The target was a polymerase beta nucleotidyltransferase domain-containing protein from the Microgenomates group.

Target sequence: MNINIDTKKLQDICETYDISYLGLFGSYAIGQEREDSDVDLLVDFNNTKSLLEKGRVLIELQNLFNREVDLVSRKNIKPSLKPFINNQLITLYGEK

Starting nanobody, numbered sequentially along the chain: EVQLVESGGGLVQAGGSLRLSCVASGITLGGGANAWYRQPPGNERDWVATIVFDLTAYADSVKGRFTVSRDNAKNTLYLQMNSLEPEDTATYYCWDKYHKIWGQGTLVTVSS

A model of the two together, with the target as the first chain:
């Protein structure tokens, strides 16, 4: 994994937005990322969030990772992709 | 037809400024995230800035120098680029994440 981020700021974001889990998957999780690769993140929240609140989380994470982030809720993963994502998932915050 | 058309690129000396425009047709910008990317000569396309609603994020290399904005009435995305340096030389692309559409690009060349 070739991501250098401020873990205290990551924790602050997750606490501020009531994130129960944040995990890395995709090219960054398997070490195949390119300079133009998005950071794929799996997210769970403790409560329902509005689109505006999710937009704020997205922006905060893009500033943290210094690149575009694809933020995917666990419940929105296509069933056919679940085994691949689960197999590569790297926990950044919380418990699986 | 659906397309994004960038304009405003050109040759500028270091320290100068440019404002890029990206006019959308066939779609309405702002249904999701809109972004600017750039591709330096011989390199991969790099993320520059994103706007969603009124919130913005920037690559570290451009923070404090570049400002992304959107004018919904004109269906246009903007990138104001100040304090330009030779390292900013690239083809700049407009991106609409919701519709997954790229523009054709506009070349910015910054000379010392």
């Amino acid at each position: 994994m070739n991501i250098n981020i401020d873990t205290k700021k990551l924790q602050d974001i997750c606490e501020t937005y009531d994130i129960s889990y944040l995990g890395l998957f995709g090219s960054y999780a398997i070490g195949q990322e390119r300079e133009d690769s998005d950071v794929d993140l799996l997210v769970d929240f403790n409560n329902t969030k509005s689109l505006l609140e999710k937009g704020r989380v997205l922006i905060e994470l893009q500033n943290l990772f210094n690149r575009e982030v694809d933020l995917v809720s666990r419940k929105n993963i296509k069933p056919s992709l679940k085994p691949f994502i689960n197999n590569q998932l790297i926990t950044l915050y919380g418990e699986k | 037809e659906v397309q994004l058309v960038e304009s405003g690129g050109g040759l500028v000396q270091a320290g100068g400024s440019l404002r890029l425009s990206c006019v959308a047709s066939g779609i309405t910008l702002g249904g999701g995230a809109n972004a600017w990317y750039r591709q330096p000569p011989g390199n991969e396309r790099d993320w520059v800035a994103t706007i969603v609603f009124d919130l913005t994020a920037y690559a570290d290399s451009v923070k404090g120098r570049f400002t992304v904005s959107r004018d919904n009435a004109k269906n246009t995305l903007y990138l104001q680029m100040n304090s330009l340096e030779p390292e900013d030389t690239a083809t700049y692309y407009c991106w609409d994440k919701y519709h997954k559409i790229w523009g054709q690009g506009t070349l910015v060349t910054v000379s010392s």

Every structure and outcome here came from computation, not from experiment.

## Mutant 1: Leu55→Pro

The change modeled first was Leu55→Pro, and it appeared to impair binding. In CDR2, Leu55 had rested against Gly55, Arg56 and Ile59 of a target helix. Proline restricts the backbone and may have distorted the loop, but the mutant could not be placed reliably on the target.

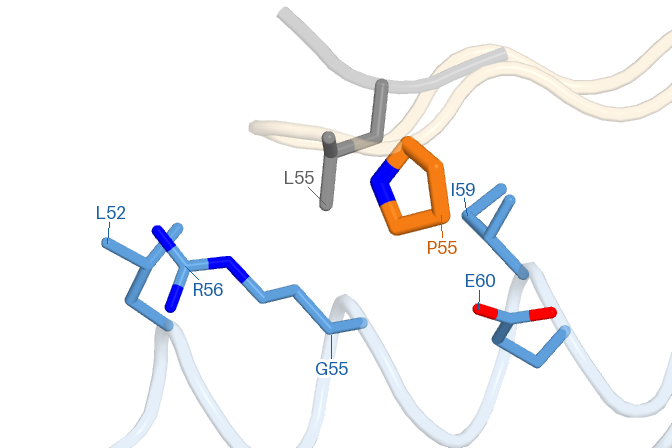
Leu55→Pro overlaid on the earlier pose near target Arg56 and Ile59, with the old side chain gray, the new one orange and target residues blue. These views use one predicted model apiece and draw its polar contacts as dashes; the text goes by what most predictions agree on, which may be fewer bonds.

## Mutant 2: Ala35→Pro + Phe53→Ser + Leu55→Pro

For Ala35→Pro + Phe53→Ser + Leu55→Pro, the prediction was weaker binding than the running best, still the starting design. CDR1's Ala35 had grazed target Glu68, while CDR2's Phe53 had covered target Leu51 and Leu52. No trustworthy pose emerged. Losing the ring may have hurt, but Pro55 had already been unfavorable alone.

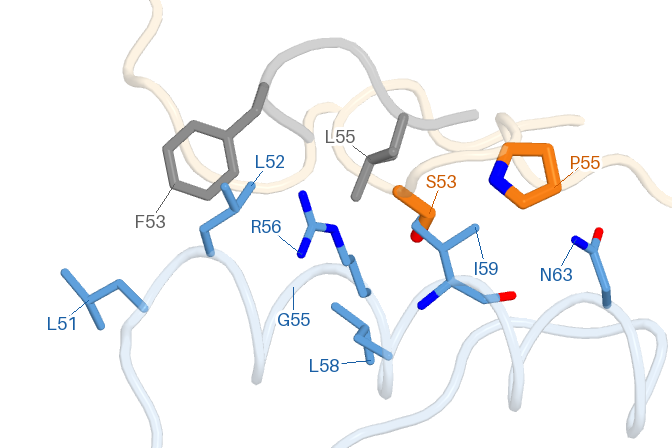
Phe53→Ser and Leu55→Pro overlaid on the earlier pose near target Leu51, Leu52 and Ile59.

## Mutant 3: Ala35→Ser

Following Ala35→Ser, the target was predicted to be bound better than by the running best. The added hydroxyl turned a glancing contact into a hydrogen bond with target Glu68, although binder Thr50 lost its own bond to that residue. A small donor seemed to suit the carboxylate, and this mutant became the running best.

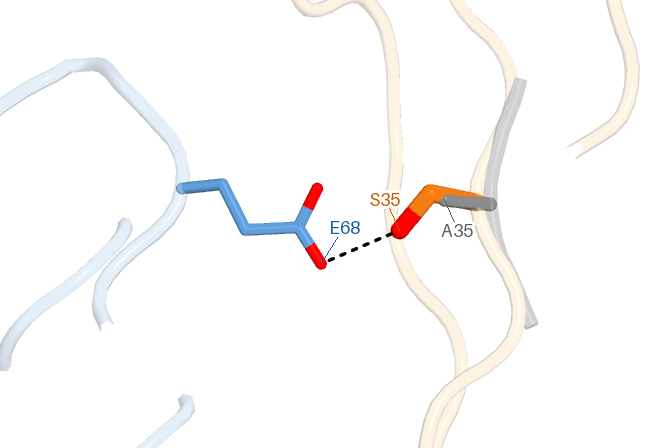
Ala35→Ser beside target Glu68.

## Mutant 4: Val52→Leu + Thr56→Ile + Ala57→Pro

Modeled together, Val52→Leu + Thr56→Ile + Ala57→Pro appeared to impair binding severely. In CDR2, Val52 and Ala57 had both leaned on target Ile59, and Thr56 had only brushed the helix. Extra bulk or a constrained backbone may have spoiled the fit, but the pose was uncertain and no change could be singled out.

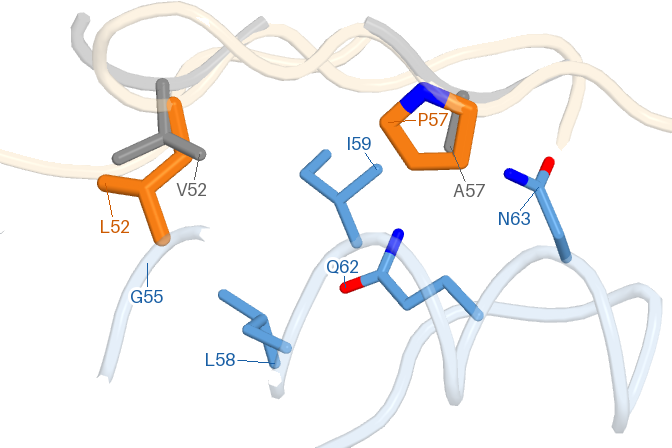
Val52→Leu and Ala57→Pro overlaid on the earlier pose near target Ile59 and Gln62.

## Mutant 5: Ala57→Thr

The computed verdict on Ala57→Thr was weakened binding. Threonine kept the contact with target Ile59 and reached Gln62. Binder Lys63 gained a hydrogen bond to target Asn63, and binder Lys97 a salt bridge to Glu68, but binder Tyr58 lost its backbone hydrogen bond to Asn63. The branched side chain perhaps held this stretch of backbone away from the helix.

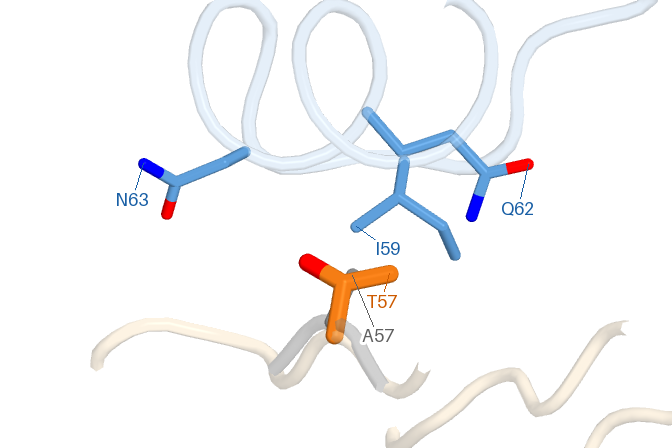
Ala57→Thr with target Ile59, Gln62 and Asn63.

## Mutant 6: Tyr58→Arg

After Tyr58→Arg, binding was expected to exceed that of the running best. Both residues at this CDR2 position hydrogen-bonded to target Asn63 through their backbone, so the contacts did not explain the gain. Arg58 was carried forward alongside Ser35.

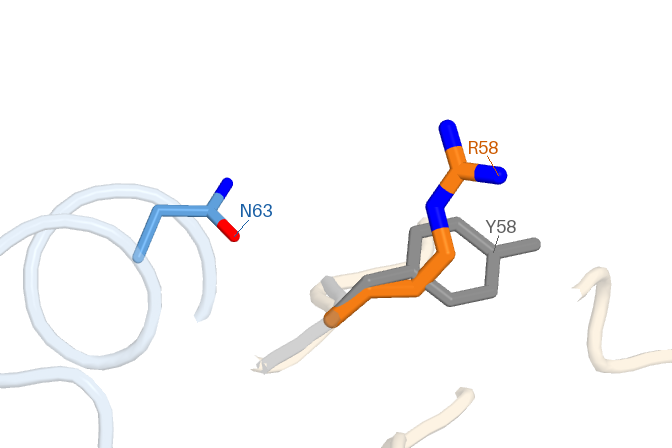
Tyr58→Arg beside target Asn63.

## Mutant 7: Phe53→Tyr + Leu55→Ser + Tyr98→Leu

The combination Phe53→Tyr + Leu55→Ser + Tyr98→Leu appeared in the model to leave binding about the same. Tyr53 still covered target Leu51 and Leu52, and Ser55 touched Ile59 where leucine had touched Arg56. Position 98 in CDR3 made no lasting contact either way. Binder Thr50 and Val52 gained packing against the helix, while framework Glu44 lost its hold on target Glu35, possibly an even trade. Nothing was kept.

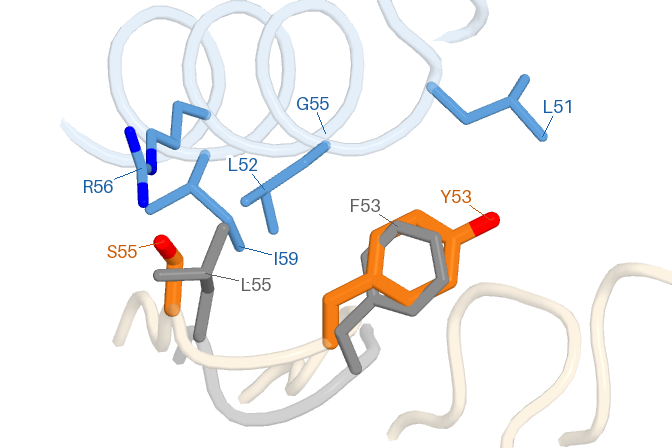
Phe53→Tyr and Leu55→Ser with target Leu51, Leu52, Arg56 and Ile59.

## Mutant 8: Leu55→Ser

For Leu55→Ser alone, predicted binding was essentially unchanged. The contact again moved from target Arg56 to Ile59, which binder Thr50 now also touched. A large hydrophobic side chain seemed unnecessary here, though the running best retained its leucine.

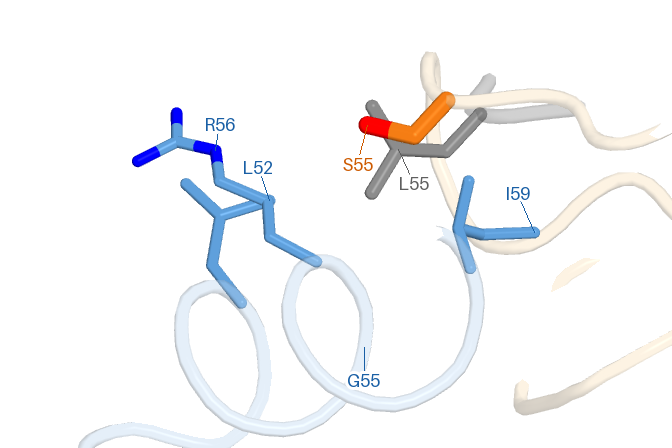
Leu55→Ser with target Arg56 and Ile59.

## Mutant 9: Phe53→Tyr

With Phe53→Tyr, the target was predicted to be bound about as well as before. Tyrosine stayed on target Leu52, lost Leu51 and gained no hydrogen bond. Either aromatic ring apparently suited this hydrophobic patch, and the change was not adopted.

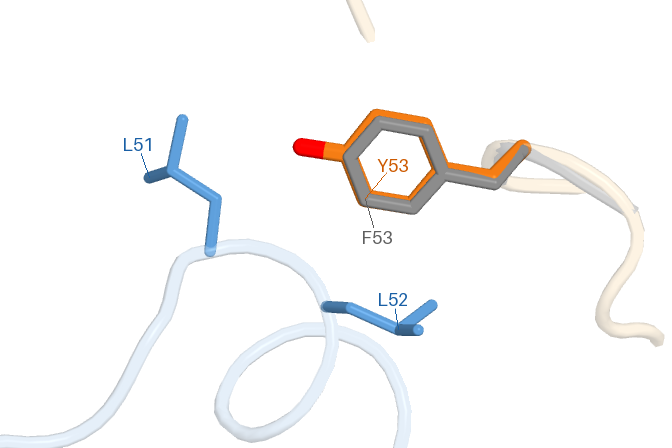
Phe53→Tyr with target Leu51 and Leu52.

## Mutant 10: Lys97→Asn

When Lys97→Asn was modeled, it appeared to impair binding greatly. From CDR3, Lys97 had hydrogen-bonded to the backbone of Val69 in a target strand. The mutant adopted a different pose, with Asn97 against target Gly31, Gln32 and Glu33 and hydrogen-bonded to the last. Lysine's reach and positive charge probably helped anchor the original arrangement.

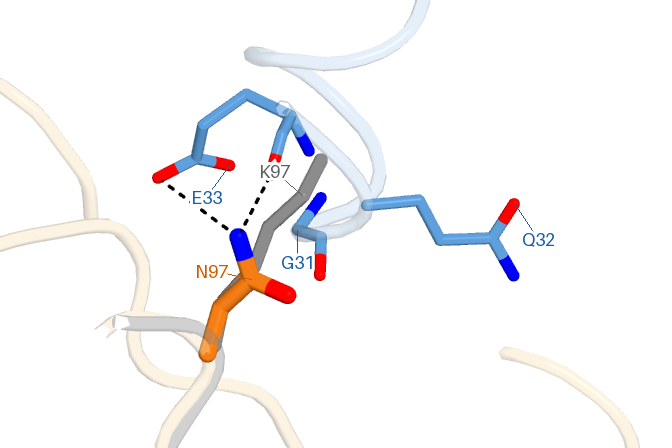
Lys97→Asn near target Gly31, Gln32 and Glu33, with the old binder overlaid on the new pose.

## Mutant 11: Phe53→Tyr + Leu55→Ser + Ala57→Gly

The prediction for Phe53→Tyr + Leu55→Ser + Ala57→Gly was much stronger binding than the running best. Tyr53 covered both target leucines, Ser55 touched Arg56 and Ile59, and Gly57 only skimmed Ile59 and Asn63, where alanine had pressed on Ile59. Binder Thr50 packed against Ile59 and regained its hydrogen bond to Glu68, and binder Val52 met target Gly55. Framework Glu44 lost its contacts with target Glu35, and framework Asp46 no longer lay near that like charge.

The first two changes had made little difference alone or in mutant 7, which pointed to glycine, perhaps letting CDR2 settle against the helix. It was never tested alone, however, and may have needed its partners. All three changes entered the running best.

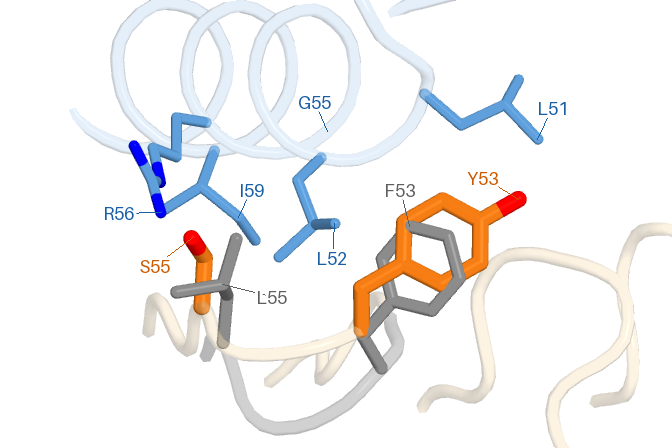
Phe53→Tyr and Leu55→Ser with target Leu51, Leu52, Gly55, Arg56 and Ile59.

## Mutant 12: Ser55→Asn

Following Ser55→Asn, the target was expected to be bound far less well. Asparagine touched target Arg56 and Ile59 as serine had, but neighboring binder Asp54 lost a salt bridge that it made with Arg56 in the running best. That loss was a plausible cause.

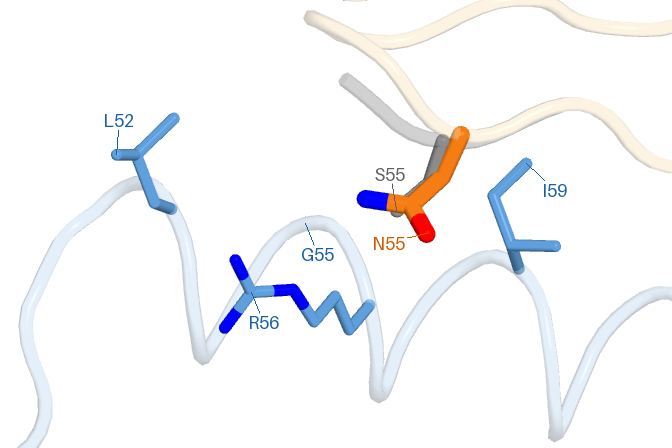
Ser55→Asn with target Arg56 and Ile59.

## Mutant 13: Thr56→Ala

As modeled, Thr56→Ala appeared to have little effect on binding. Both side chains made only marginal contact with target Ile59, suggesting that this CDR2 position contributed little. Threonine stayed.

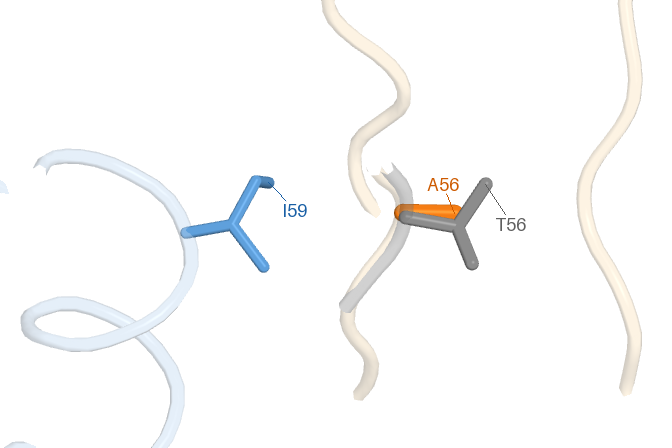
Thr56→Ala beside target Ile59.

## Mutant 14: Ala59→Leu

Ala59→Leu drew a prediction of sharply weakened binding. At this end of CDR2, alanine and leucine alike merely grazed Asn66 in a target loop, leaving the drop unexplained by contacts.

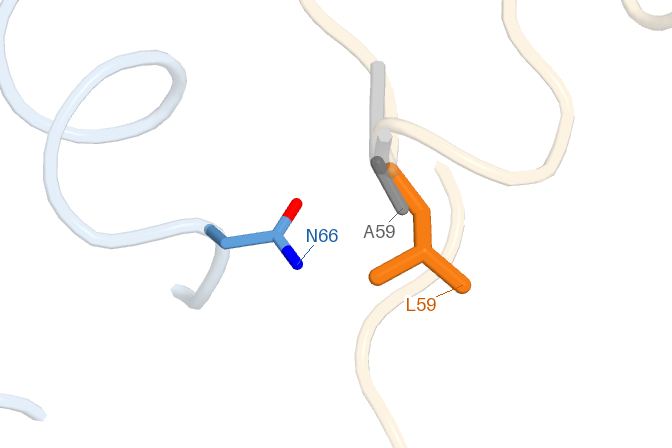
Ala59→Leu beside target Asn66.

## Mutant 15: Ser35→Asn + Tyr53→Arg + Ser55→Pro

After Ser35→Asn + Tyr53→Arg + Ser55→Pro, binding was predicted to fall far below the running best, and no dependable pose was found. The changes removed the hydroxyl bonded to target Glu68, put a charge where a ring had covered Leu51 and Leu52, and brought proline back to binder position 55. Any of these could have contributed.

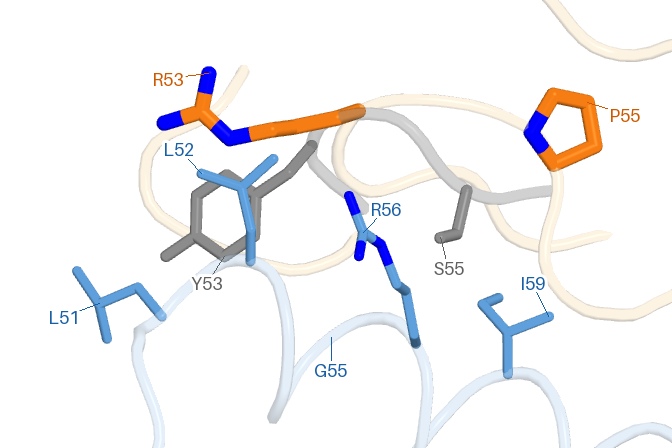
Tyr53→Arg and Ser55→Pro overlaid on the earlier pose near target Leu51, Leu52, Arg56 and Ile59.

## Mutant 16: Ser55→Asp

Here the modeled change was Ser55→Asp, and it appeared to impair binding heavily. Aspartate kept serine's packing and formed a salt bridge with target Arg56, but binder Asp54 lost its own. As with asparagine, the Asp54 pairing seemed to matter, and a bridge from the neighboring position did not compensate.

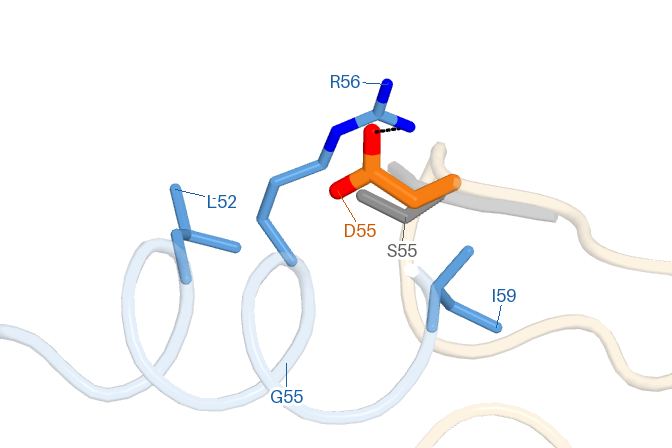
Ser55→Asp with target Arg56 and Ile59.

## Mutant 17: Tyr53→Leu + Ala59→Pro + Lys97→Phe

For Tyr53→Leu + Ala59→Pro + Lys97→Phe, computed binding was greatly weakened, with no reliable placement on the target. Lys97 had bonded to the target's Val69 backbone and formed a salt bridge with Asp70, neither of which a phenylalanine side chain can do. The ring over Leu51 and Leu52 was also gone and the backbone near Asn66 constrained, so the causes could not be separated.

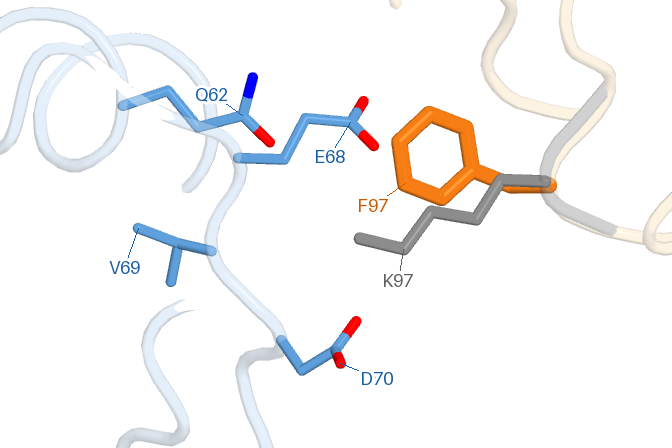
Lys97→Phe overlaid on the earlier pose near target Glu68, Val69 and Asp70.

## What the target wanted

The best design was mutant 11, carrying Ala35→Ser + Phe53→Tyr + Leu55→Ser + Ala57→Gly + Tyr58→Arg. It was predicted to bind far better than the starting nanobody, with a confidently modeled interface.

Final sequence: EVQLVESGGGLVQAGGSLRLSCVASGITLGGGANSWYRQPPGNERDWVATIVYDSTGRADSVKGRFTVSRDNAKNTLYLQMNSLEPEDTATYYCWDKYHKIWGQGTLVTVSS

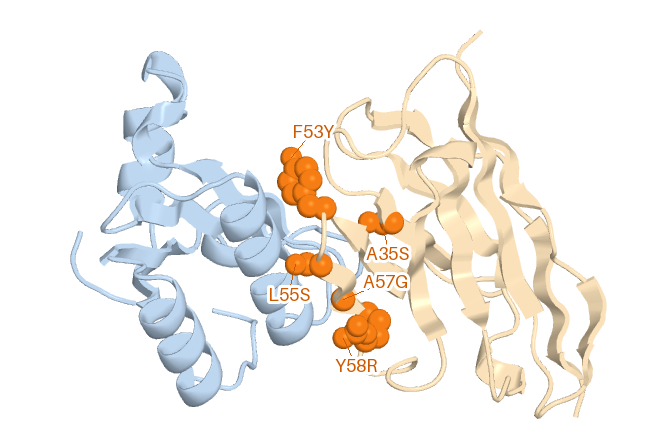
The final complex, with the target pale blue, the binder pale orange and side chains that differ from the start as orange spheres.

Along the target helix, the predictions favored an aromatic ring at binder position 53 over Leu51 and Leu52, with binder Thr50 and Val52 against Ile59. They favored keeping Asp54 paired with target Arg56, and the combination of Tyr53, Ser55 and Gly57. Arginine was preferred to tyrosine at binder position 58, although its bond to target Asn63 used only the backbone.

Beyond the helix, the favored design surrounded target Glu68 with hydroxyl donors from Ser35, Tyr37 and Thr50, and offered the long, positive Lys97 to Val69 and Asp70. Framework Trp47 lay across target Gln62 and Asn66 to Glu68, and Asp60 bonded to Asn66 through its backbone, though neither binder residue was varied.

The predictions argued against proline, asparagine or aspartate at binder position 55, threonine at 57, leucine at 59 and replacing Lys97. A new polar contact did not ensure better predicted binding, particularly when it came at the cost of an existing one.